# Fitting a nanobody to a helical site on a Gnk2-homologous domain

How does a binder cover exposed hydrocarbon while satisfying the charges beside it? That is the problem posed by this site on a Gnk2-homologous domain-containing protein from Fagales. Its helices display phenylalanine, isoleucine and leucine among lysines and aspartates, and shielding a charge from water is costly unless the binder supplies a partner.

Every structure and outcome here is computed, judged from the modelled interface rather than measured.

Target sequence: MLNMQNVSEPTIFNQKTRELLSQLAKDASFTTKKYAAGELELGNSIKLYGLAQCTWDLSTIKCLQCLDDAIGQLPSCCDGKEGGRVVGGSCNIRYEIYPFVSA

Starting nanobody: QVQLQESGGGLVQAGGSLRLSCAASGNTSSIDAYGWYRQAPGKEREFVAGILDGLTDYADSVKGRFTISRDNAKNTVYLQMNSLKPEDTAVYYCAAFRLGRSRIYWGQGTQVTVSS

Predicted structure:
Amino acid sequence: MLNMQNVSEPTIFNQKTRELLSQLAKDASFTTKKYAAGELELGNSIKLYGLAQCTWDLSTIKCLQCLDDAIGQLPSCCDGKEGGRVVGGSCNIRYEIYPFVSA
Amino acid sequence: QVQLQESGGGLVQAGGSLRLSCAASGNTSSIDAYGWYRQAPGKEREFVAGILDGLTDYADSVKGRFTISRDNAKNTVYLQMNSLKPEDTAVYYCAAFRLGRSRIYWGQGTQVTVSS
């Protein structure tokens, strides 16, 4: 069940979201598949789930640049939301408080 | 501001080796990743190698022959190029990236020429 409401502690949530997605951006950029998914504990049995992905034609530094730019757009689209997605020209990021990556 | 200065290029015979250096100056403590790119005449600039913390990545065409490394104390990134081929002839550029700025800093490039 997706909750579309804002979180109760937006500043901390946004910080944790950037923390997770920034790490995934680094990991994705340095793999051949240009993909990383992961999670971060938020407390009270709530986890943050994230995804970072570039098209396979992007070089390592260009992928990192695309993902970092996408993370920088989070305040515009997604500030305080329990989930969000930013799609760039050659990359995307996503976060949710529920698992969304099919293994 | 970050400034990058490459050195170590030159003319070398096929099968030989060269070591490129990239010295970073300015606000270097905030650089997250370094990379090497190259551009042959008439071609697009292409990725060669990247390094971030303990992570490295290489273009398929150079795997096993080239090694990227960094010395954080000297703010210097290296590219050790072994078993050089004429196809490796290009201008080699150092790149640096700082998270949160979404900007790639480039050096001026150094010429590597591999003769048959």
């Amino acid at each position: 069940m997706l909750n579309m409401q804002n979180v109760s502690e937006p500043t901390i949530f946004n910080q944790k979201t950037r923390e997770l997605l920034s790490q995934l951006a680094k990991d994705a950029s340095f793999t051949t598949k240009k993909y990383a998914a992961g999670e971060l504990e938020l407390g009270n049995s709530i986890k943050l789930y994230g995804l970072a992905q570039c098209t396979w034609d992007l070089s390592t530094i260009k992928c990192l640049q695309c993902l970092d730019d996408a993370i920088g757009q989070l305040p515009s689209c997604c500030d305080g939301k329990e989930g969000g997605r930013v799609v760039g020209g050659s990359c995307n990021i996503r976060y949710e408080i529920y698992p969304f990556v099919s293994a | 501001q970050v400034q990058l200065q490459e050195s170590g290029g030159g003319l070398v015979q096929a099968g030989g080796s060269l070591r490129l250096s990239c010295a970073a100056s300015g606000n270097t403590s905030s650089i997250d990743a370094y990379g090497w790119y190259r551009q042959a005449p008439g071609k697009e600039r292409e990725f060669v190698a990247g390094i971030l913390d303990g992570l490295t990545d290489y273009a398929d065409s150079v795997k096993g022959r080239f090694t990227i490394s960094r010395d954080n104390a000297k703010n210097t990134v290296y590219l050790q190029m072994n078993s050089l081929k004429p196809e490796d002839t290009a201008v080699y550029y150092c790149a640096a990236f700082r998270l949160g700025r979404s900007r790639i800093y480039w050096g001026q490039g150094t010429q590597v020429t591999v003769s048959s």

Numbering is sequential along each chain and follows no antibody scheme. The nanobody's CDR2 loop lies against the target's Phe30, while CDR3 follows the helix carrying target Ile61 through Asp69. Framework residues Tyr37 and Phe47 meet the target around Ser59. Each round alters the incumbent, the best design so far, and is compared with it.

## The CDR loops across both helices

Round 1 changes Gly50 to Asp and Asp57 to Gly, both in CDR2. Gly50 grazes target Phe30. Asp57 rests against that ring, forms a salt bridge with target Lys34 and hydrogen-bonds to target Thr60. The variant is a far poorer predicted binder, with no reliable placement on the target. Losing Asp57's polar partners and putting a charge near the ring are both plausible causes.

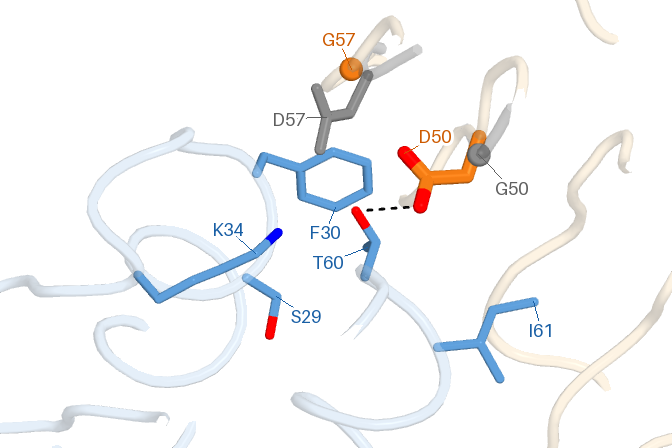
Asp57 to Gly and Gly50 to Asp near target Phe30, Lys34 and Thr60, with old side chains gray, new ones orange and target residues blue. Each close-up shows one of several predicted models, with close polar atoms joined by dashes; the text counts only contacts that most of the models share.

Round 2 pairs Gly35 to Leu in CDR1 with Ser102 to Glu in CDR3. Gly35 just reaches target Ile61, while Ser102 hydrogen-bonds to target Gln65, Asp68 and the backbone of Asp69. A much poorer predicted binder results, and its position is uncertain. Glutamate may be repelled by the aspartates, or leucine may lack room.

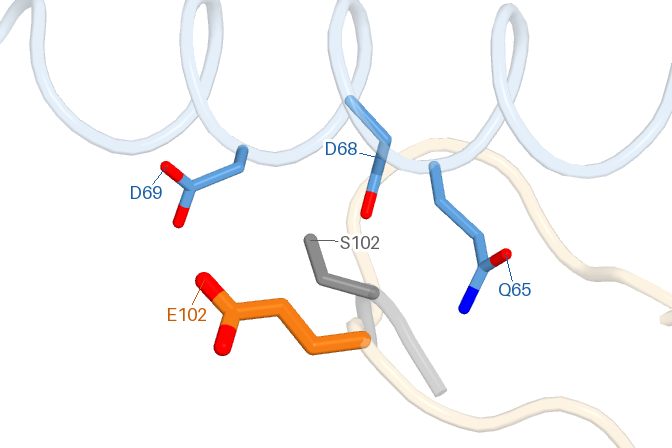
Ser102 to Glu beside target Gln65, Asp68 and Asp69.

Round 3 changes Ala33 to Ser in CDR1, plus Arg103 to Gly and Ile104 to Val in CDR3. Ala33 brushes target Ile61 and Leu64, Arg103 brushes Gln65, and Ile104 sits against Ile61, Lys62 and Gln65. This too is a far poorer predicted binder, without a dependable docking. Valine offers less surface and glycine may loosen the loop, but the effects cannot be separated.

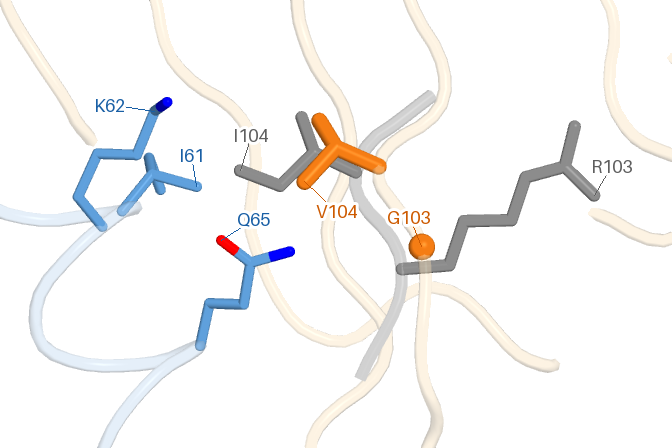
Ile104 to Val and Arg103 to Gly, laid onto the earlier design's pose, near target Ile61, Lys62 and Gln65.

Round 4 combines Asp57 to Leu with Ser102 to Lys, replacing the partners of target Lys34 and Asp68. The pair makes a much poorer predicted binder that finds no convincing orientation. Leucine cannot form a salt bridge, and lysine, despite a charge that complements the aspartates, may be too long for serine's place.

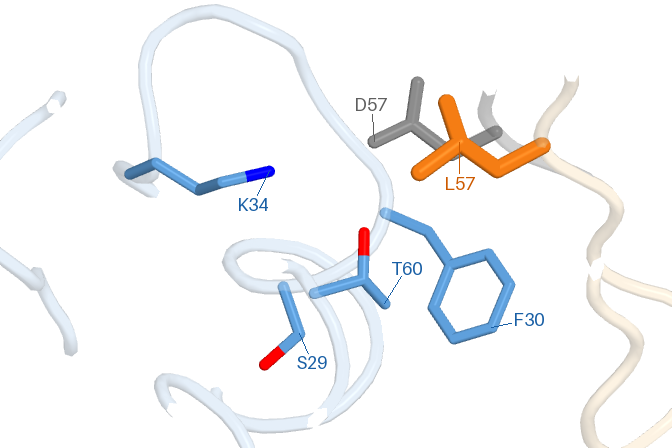
Asp57 to Leu among target Ser29, Phe30, Lys34 and Thr60.

Round 5 changes only Leu55 to Tyr, where the CDR2 leucine leans on target Phe30. The design is a far poorer predicted binder, and no trustworthy complex emerges. Aromatic rings often pair well, but tyrosine's broad, rigid ring may be hard to accommodate here.

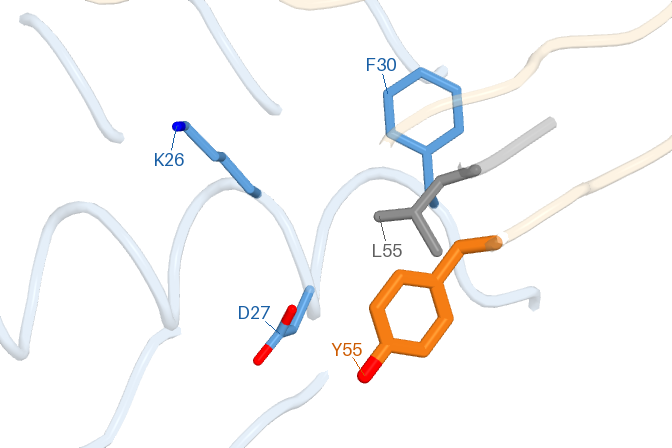
Leu55 to Tyr near target Lys26, Asp27 and Phe30.

Round 6 brings Ile51 to Pro in CDR2 and Ser102 to Asn. Ile51 has only glancing contact with target Phe30, whereas Ser102 holds its hydrogen bonds around target Asp68. Again the variant is a much poorer predicted binder with no settled position. Proline removes a backbone hydrogen-bond donor and could distort the start of CDR2, though this round cannot assign blame. The starting design remains the incumbent.

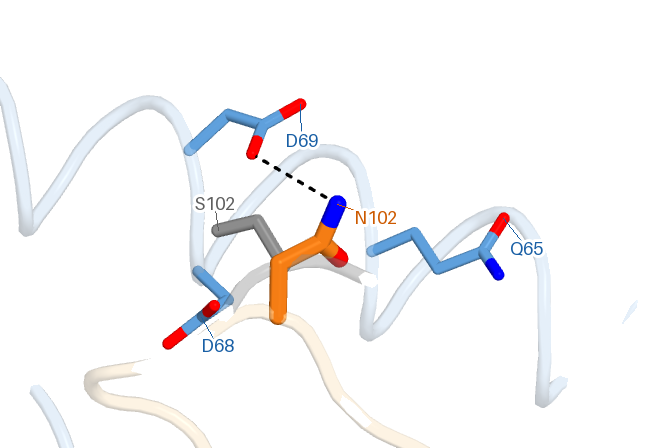
Ser102 to Asn beside target Gln65, Asp68 and Asp69.

## CDR3 against target Ile61 and Leu64

Round 7 changes Phe97 to Leu. The CDR3 ring lies across target Ile61, Leu64, Gln65 and Asp68. This variant is a better predicted binder and becomes the incumbent. Leucine keeps those contacts except the one with Asp68. A smaller aliphatic side chain probably fits the hydrophobic patch without crowding the neighbouring carboxylate, so touching more residues is not necessarily an advantage.

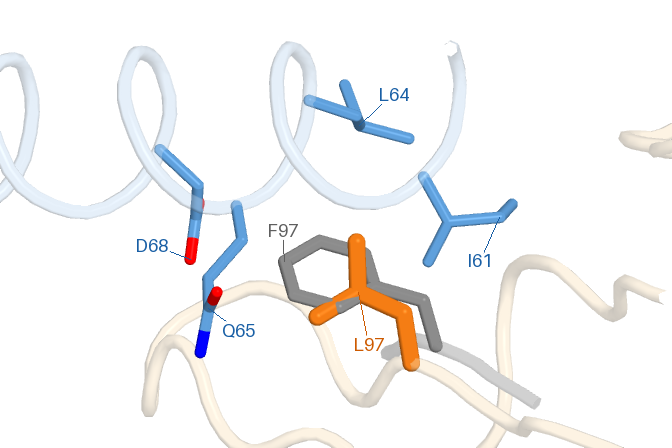
Phe97 to Leu against target Ile61, Leu64, Gln65 and Asp68.

## Around target Phe30, and the interface rim

Round 8 changes Leu55 to Arg. In the incumbent, this leucine contacts target Lys26 and Phe30. The result is an about equally good predicted binder, so the change is not kept. Arginine gives up those contacts for a salt bridge with target Asp27, and binder Asp53 gains one with target Lys26. Exposed salt bridges compete with water, so they may only repay the lost packing.

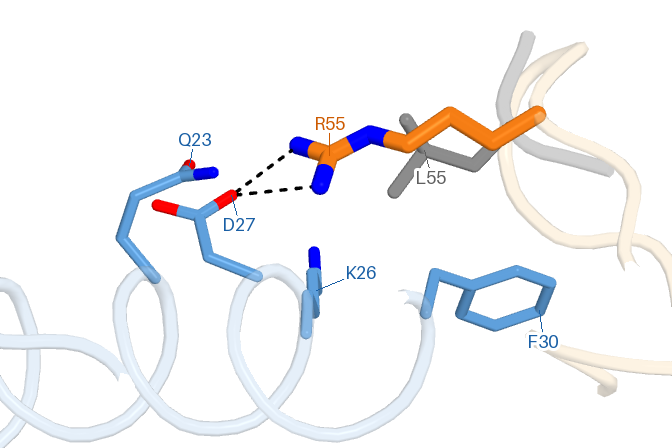
Leu55 to Arg near target Lys26, Asp27 and Phe30.

Round 9 changes Thr28 to Ala in CDR1 and Thr56 to Ile in CDR2. Thr28 has no consistent contact with the target, and Thr56 only skims target Phe30. Together they yield a better predicted binder, and both are carried forward. Ala28 still makes no lasting contact and Ile56 still skims the ring, so the contacts do not explain the gain.

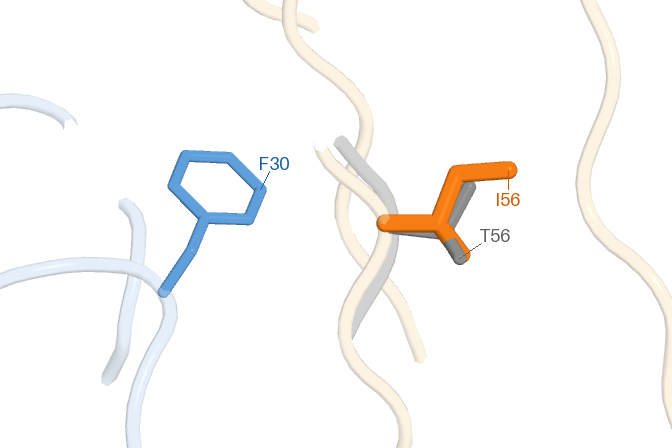
Thr56 to Ile near target Phe30.

Round 10 tries Leu55 to Arg on this new incumbent, where leucine again meets target Lys26 and Phe30. The variant is neither a better nor a poorer predicted binder to any clear degree, and leucine stays. This time arginine keeps both contacts while bridging to target Asp27, but binder Leu97 loses touch with target Ile61. Arginine's flexible stem may lie along this surface in a way that tyrosine's ring cannot.

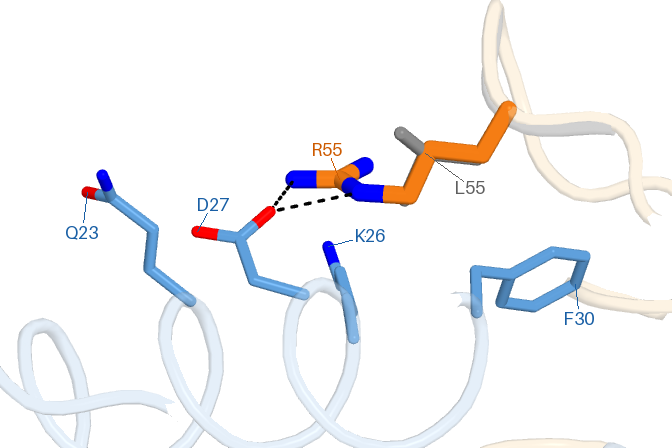
Leu55 to Arg beside target Lys26, Asp27 and Phe30.

Round 11 joins Leu55 to Arg with two CDR3 changes, Arg98 to Glu and Ile104 to Leu. Leu55 contacts target Lys26 and Phe30, Arg98 grazes Asp68, and Ile104 covers Ile61, Lys62 and Gln65. The combination is a better predicted binder, and all three changes enter the incumbent. Arg55 retains leucine's contacts and adds the bridge to target Asp27. Glu98 stays marginal, while Leu104 keeps target Lys62 and Gln65 but leaves Ile61. Since Arg55 alone made little difference, the CDR3 changes probably contribute, although neither is isolated.

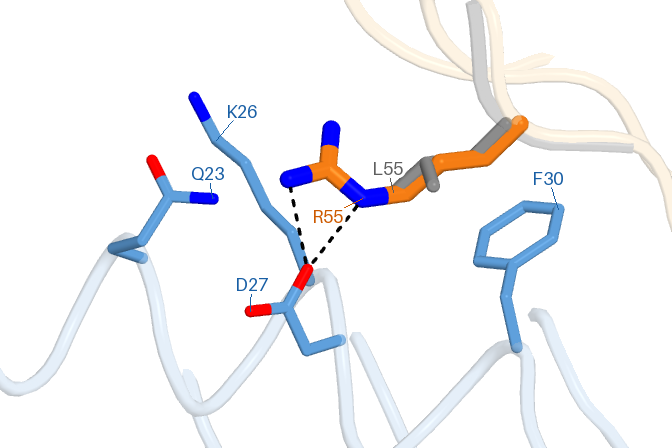
Leu55 to Arg with target Gln23, Lys26, Asp27 and Phe30.

## The centre of the interface and the neighbours of target Asp68

Round 12 changes Gly35 to Lys, Gly50 to Pro and Asp57 to Asn. Both glycines lightly touch target Ile61, Gly50 also brushes Phe30, and Asp57 pairs with Lys34. The outcome is a far poorer predicted binder that cannot be placed reliably. Asparagine lacks the charge for the salt bridge, and either glycine site may be too tight for its replacement.

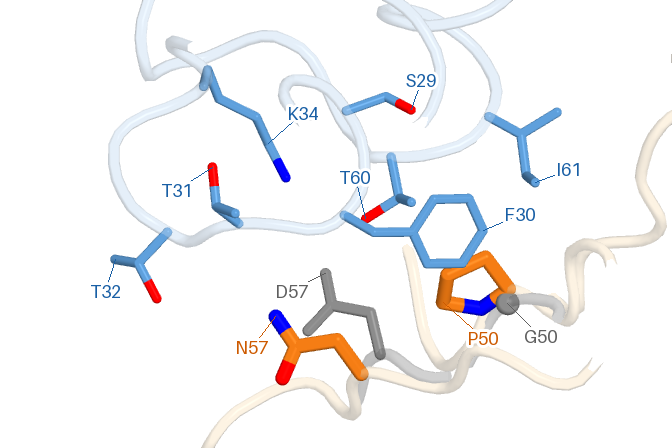
Asp57 to Asn and Gly50 to Pro, laid onto the earlier design's pose, near target Phe30, Lys34, Thr60 and Ile61.

Round 13 changes Leu99 to Glu in CDR3, where leucine nestles against target Leu64 and Asp68. The design is a much poorer predicted binder. Glutamate forms a salt bridge with target Lys26, but leucine's contacts vanish. Binder Leu97 also loses target Ile61, and the backbones of binder Gly100 and Ser102 lose their hydrogen bonds to target Asp68. The new charge, likely repelled by that aspartate, seems to unseat the loop.

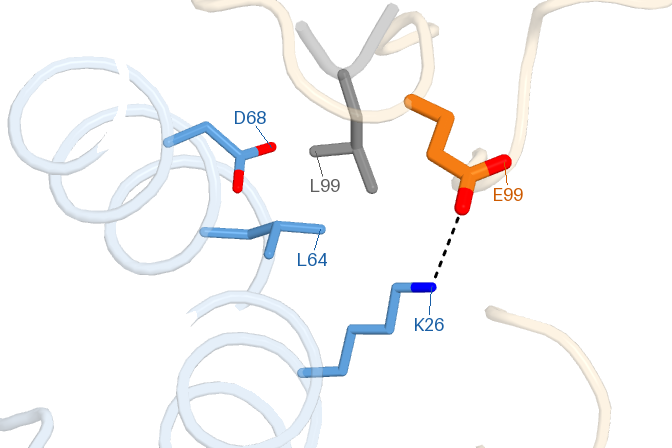
Leu99 to Glu among target Lys26, Leu64 and Asp68.

Round 14 tests Gly50 to Lys alone, at the spot that grazes target Phe30 and Ile61. It gives a far poorer predicted binder with no credible docked structure. Aspartate and proline also appeared here in much poorer variants, though alongside other changes. Lack of space would account for all three, suggesting that glycine's light contacts conceal a tight fit.

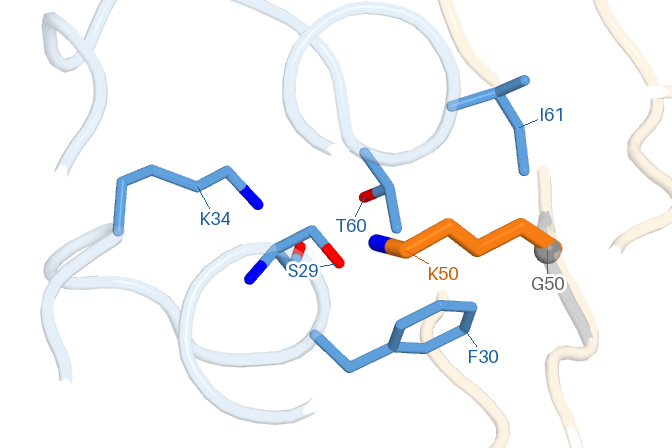
Gly50 to Lys, laid onto the earlier design's pose, near target Phe30, Lys34, Thr60 and Ile61.

Round 15 changes Gly100 to Asn in CDR3. The glycine's backbone hydrogen-bonds to target Asp68. As a predicted binder, the variant is about level with the incumbent, which stays. Asparagine makes the same backbone bond and adds no contact, so its side chain probably matters little.

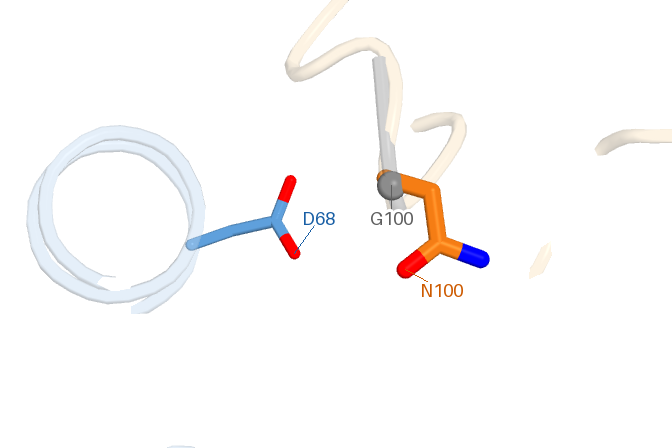
Gly100 to Asn next to target Asp68.

Round 16 makes Ser102 to Asn by itself, replacing the serine that hydrogen-bonds to target Gln65, Asp68 and Asp69. This is a comparable predicted binder, and serine is retained. Asparagine hydrogen-bonds to target Asp68 and the Gln65 backbone, and still touches Asp69. Another small, neutral polar residue can apparently serve here. That points to proline as the trouble in round 6, although the background has since changed.

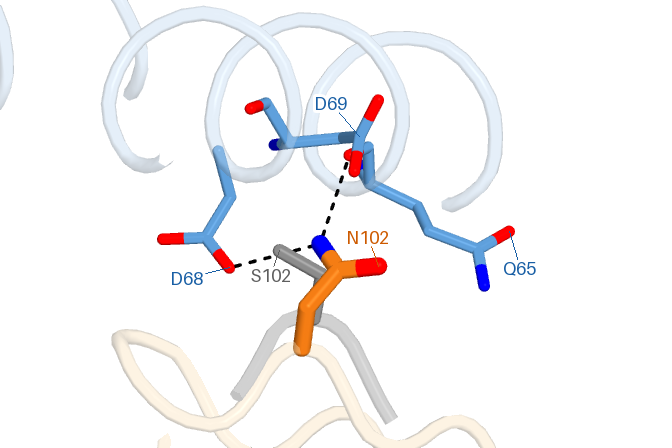
Ser102 to Asn with target Gln65, Asp68 and Asp69.

## The whole interface

The best design overall comes from round 11. It carries Thr28 to Ala, Leu55 to Arg, Thr56 to Ile, Phe97 to Leu, Arg98 to Glu and Ile104 to Leu. It is a far better predicted binder than the start, and its interface is modelled with confidence.

Final nanobody: QVQLQESGGGLVQAGGSLRLSCAASGNASSIDAYGWYRQAPGKEREFVAGILDGRIDYADSVKGRFTISRDNAKNTVYLQMNSLKPEDTAVYYCAALELGRSRLYWGQGTQVTVSS

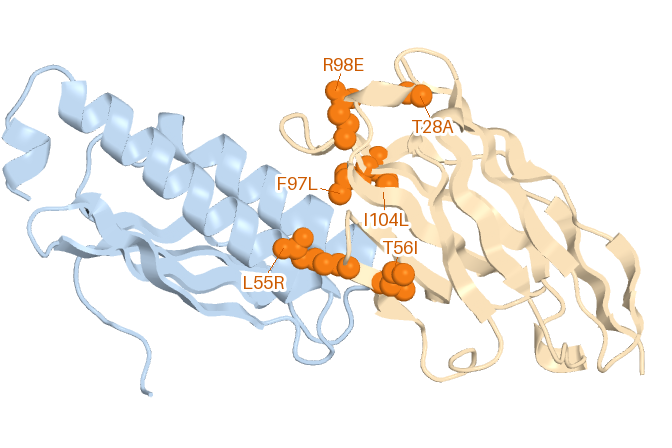
The whole final complex, with the target pale blue, the binder pale orange and side chains that differ from the start as orange spheres.

The predictions favor aliphatic side chains along the target's Ile61 to Asp68 stretch: leucine over phenylalanine at binder position 97, leucine at 99, and leucine or isoleucine at 104. Target Asp68 takes hydrogen bonds from the CDR3 backbone at 100 and 102, with a small, neutral polar side chain at 102.

Around target Phe30, the favored binder has Leu52 and either leucine or arginine at 55, the latter reaching target Asp27. Binder Asp57 pairs with target Lys34 and Thr60, and every variant lacking it fared much worse, though it was never changed alone. Framework Tyr37 and Phe47 hold the region of target Ser59 to Ile61 and remain untested.

The predictions argue for keeping binder Gly50, and more tentatively Gly35. They disfavor tyrosine at 55, glutamate at 99 and, less certainly, long charged residues at 102. On this target, a new salt bridge is not expected to help if it costs the packing and backbone hydrogen bonds that seat the loops.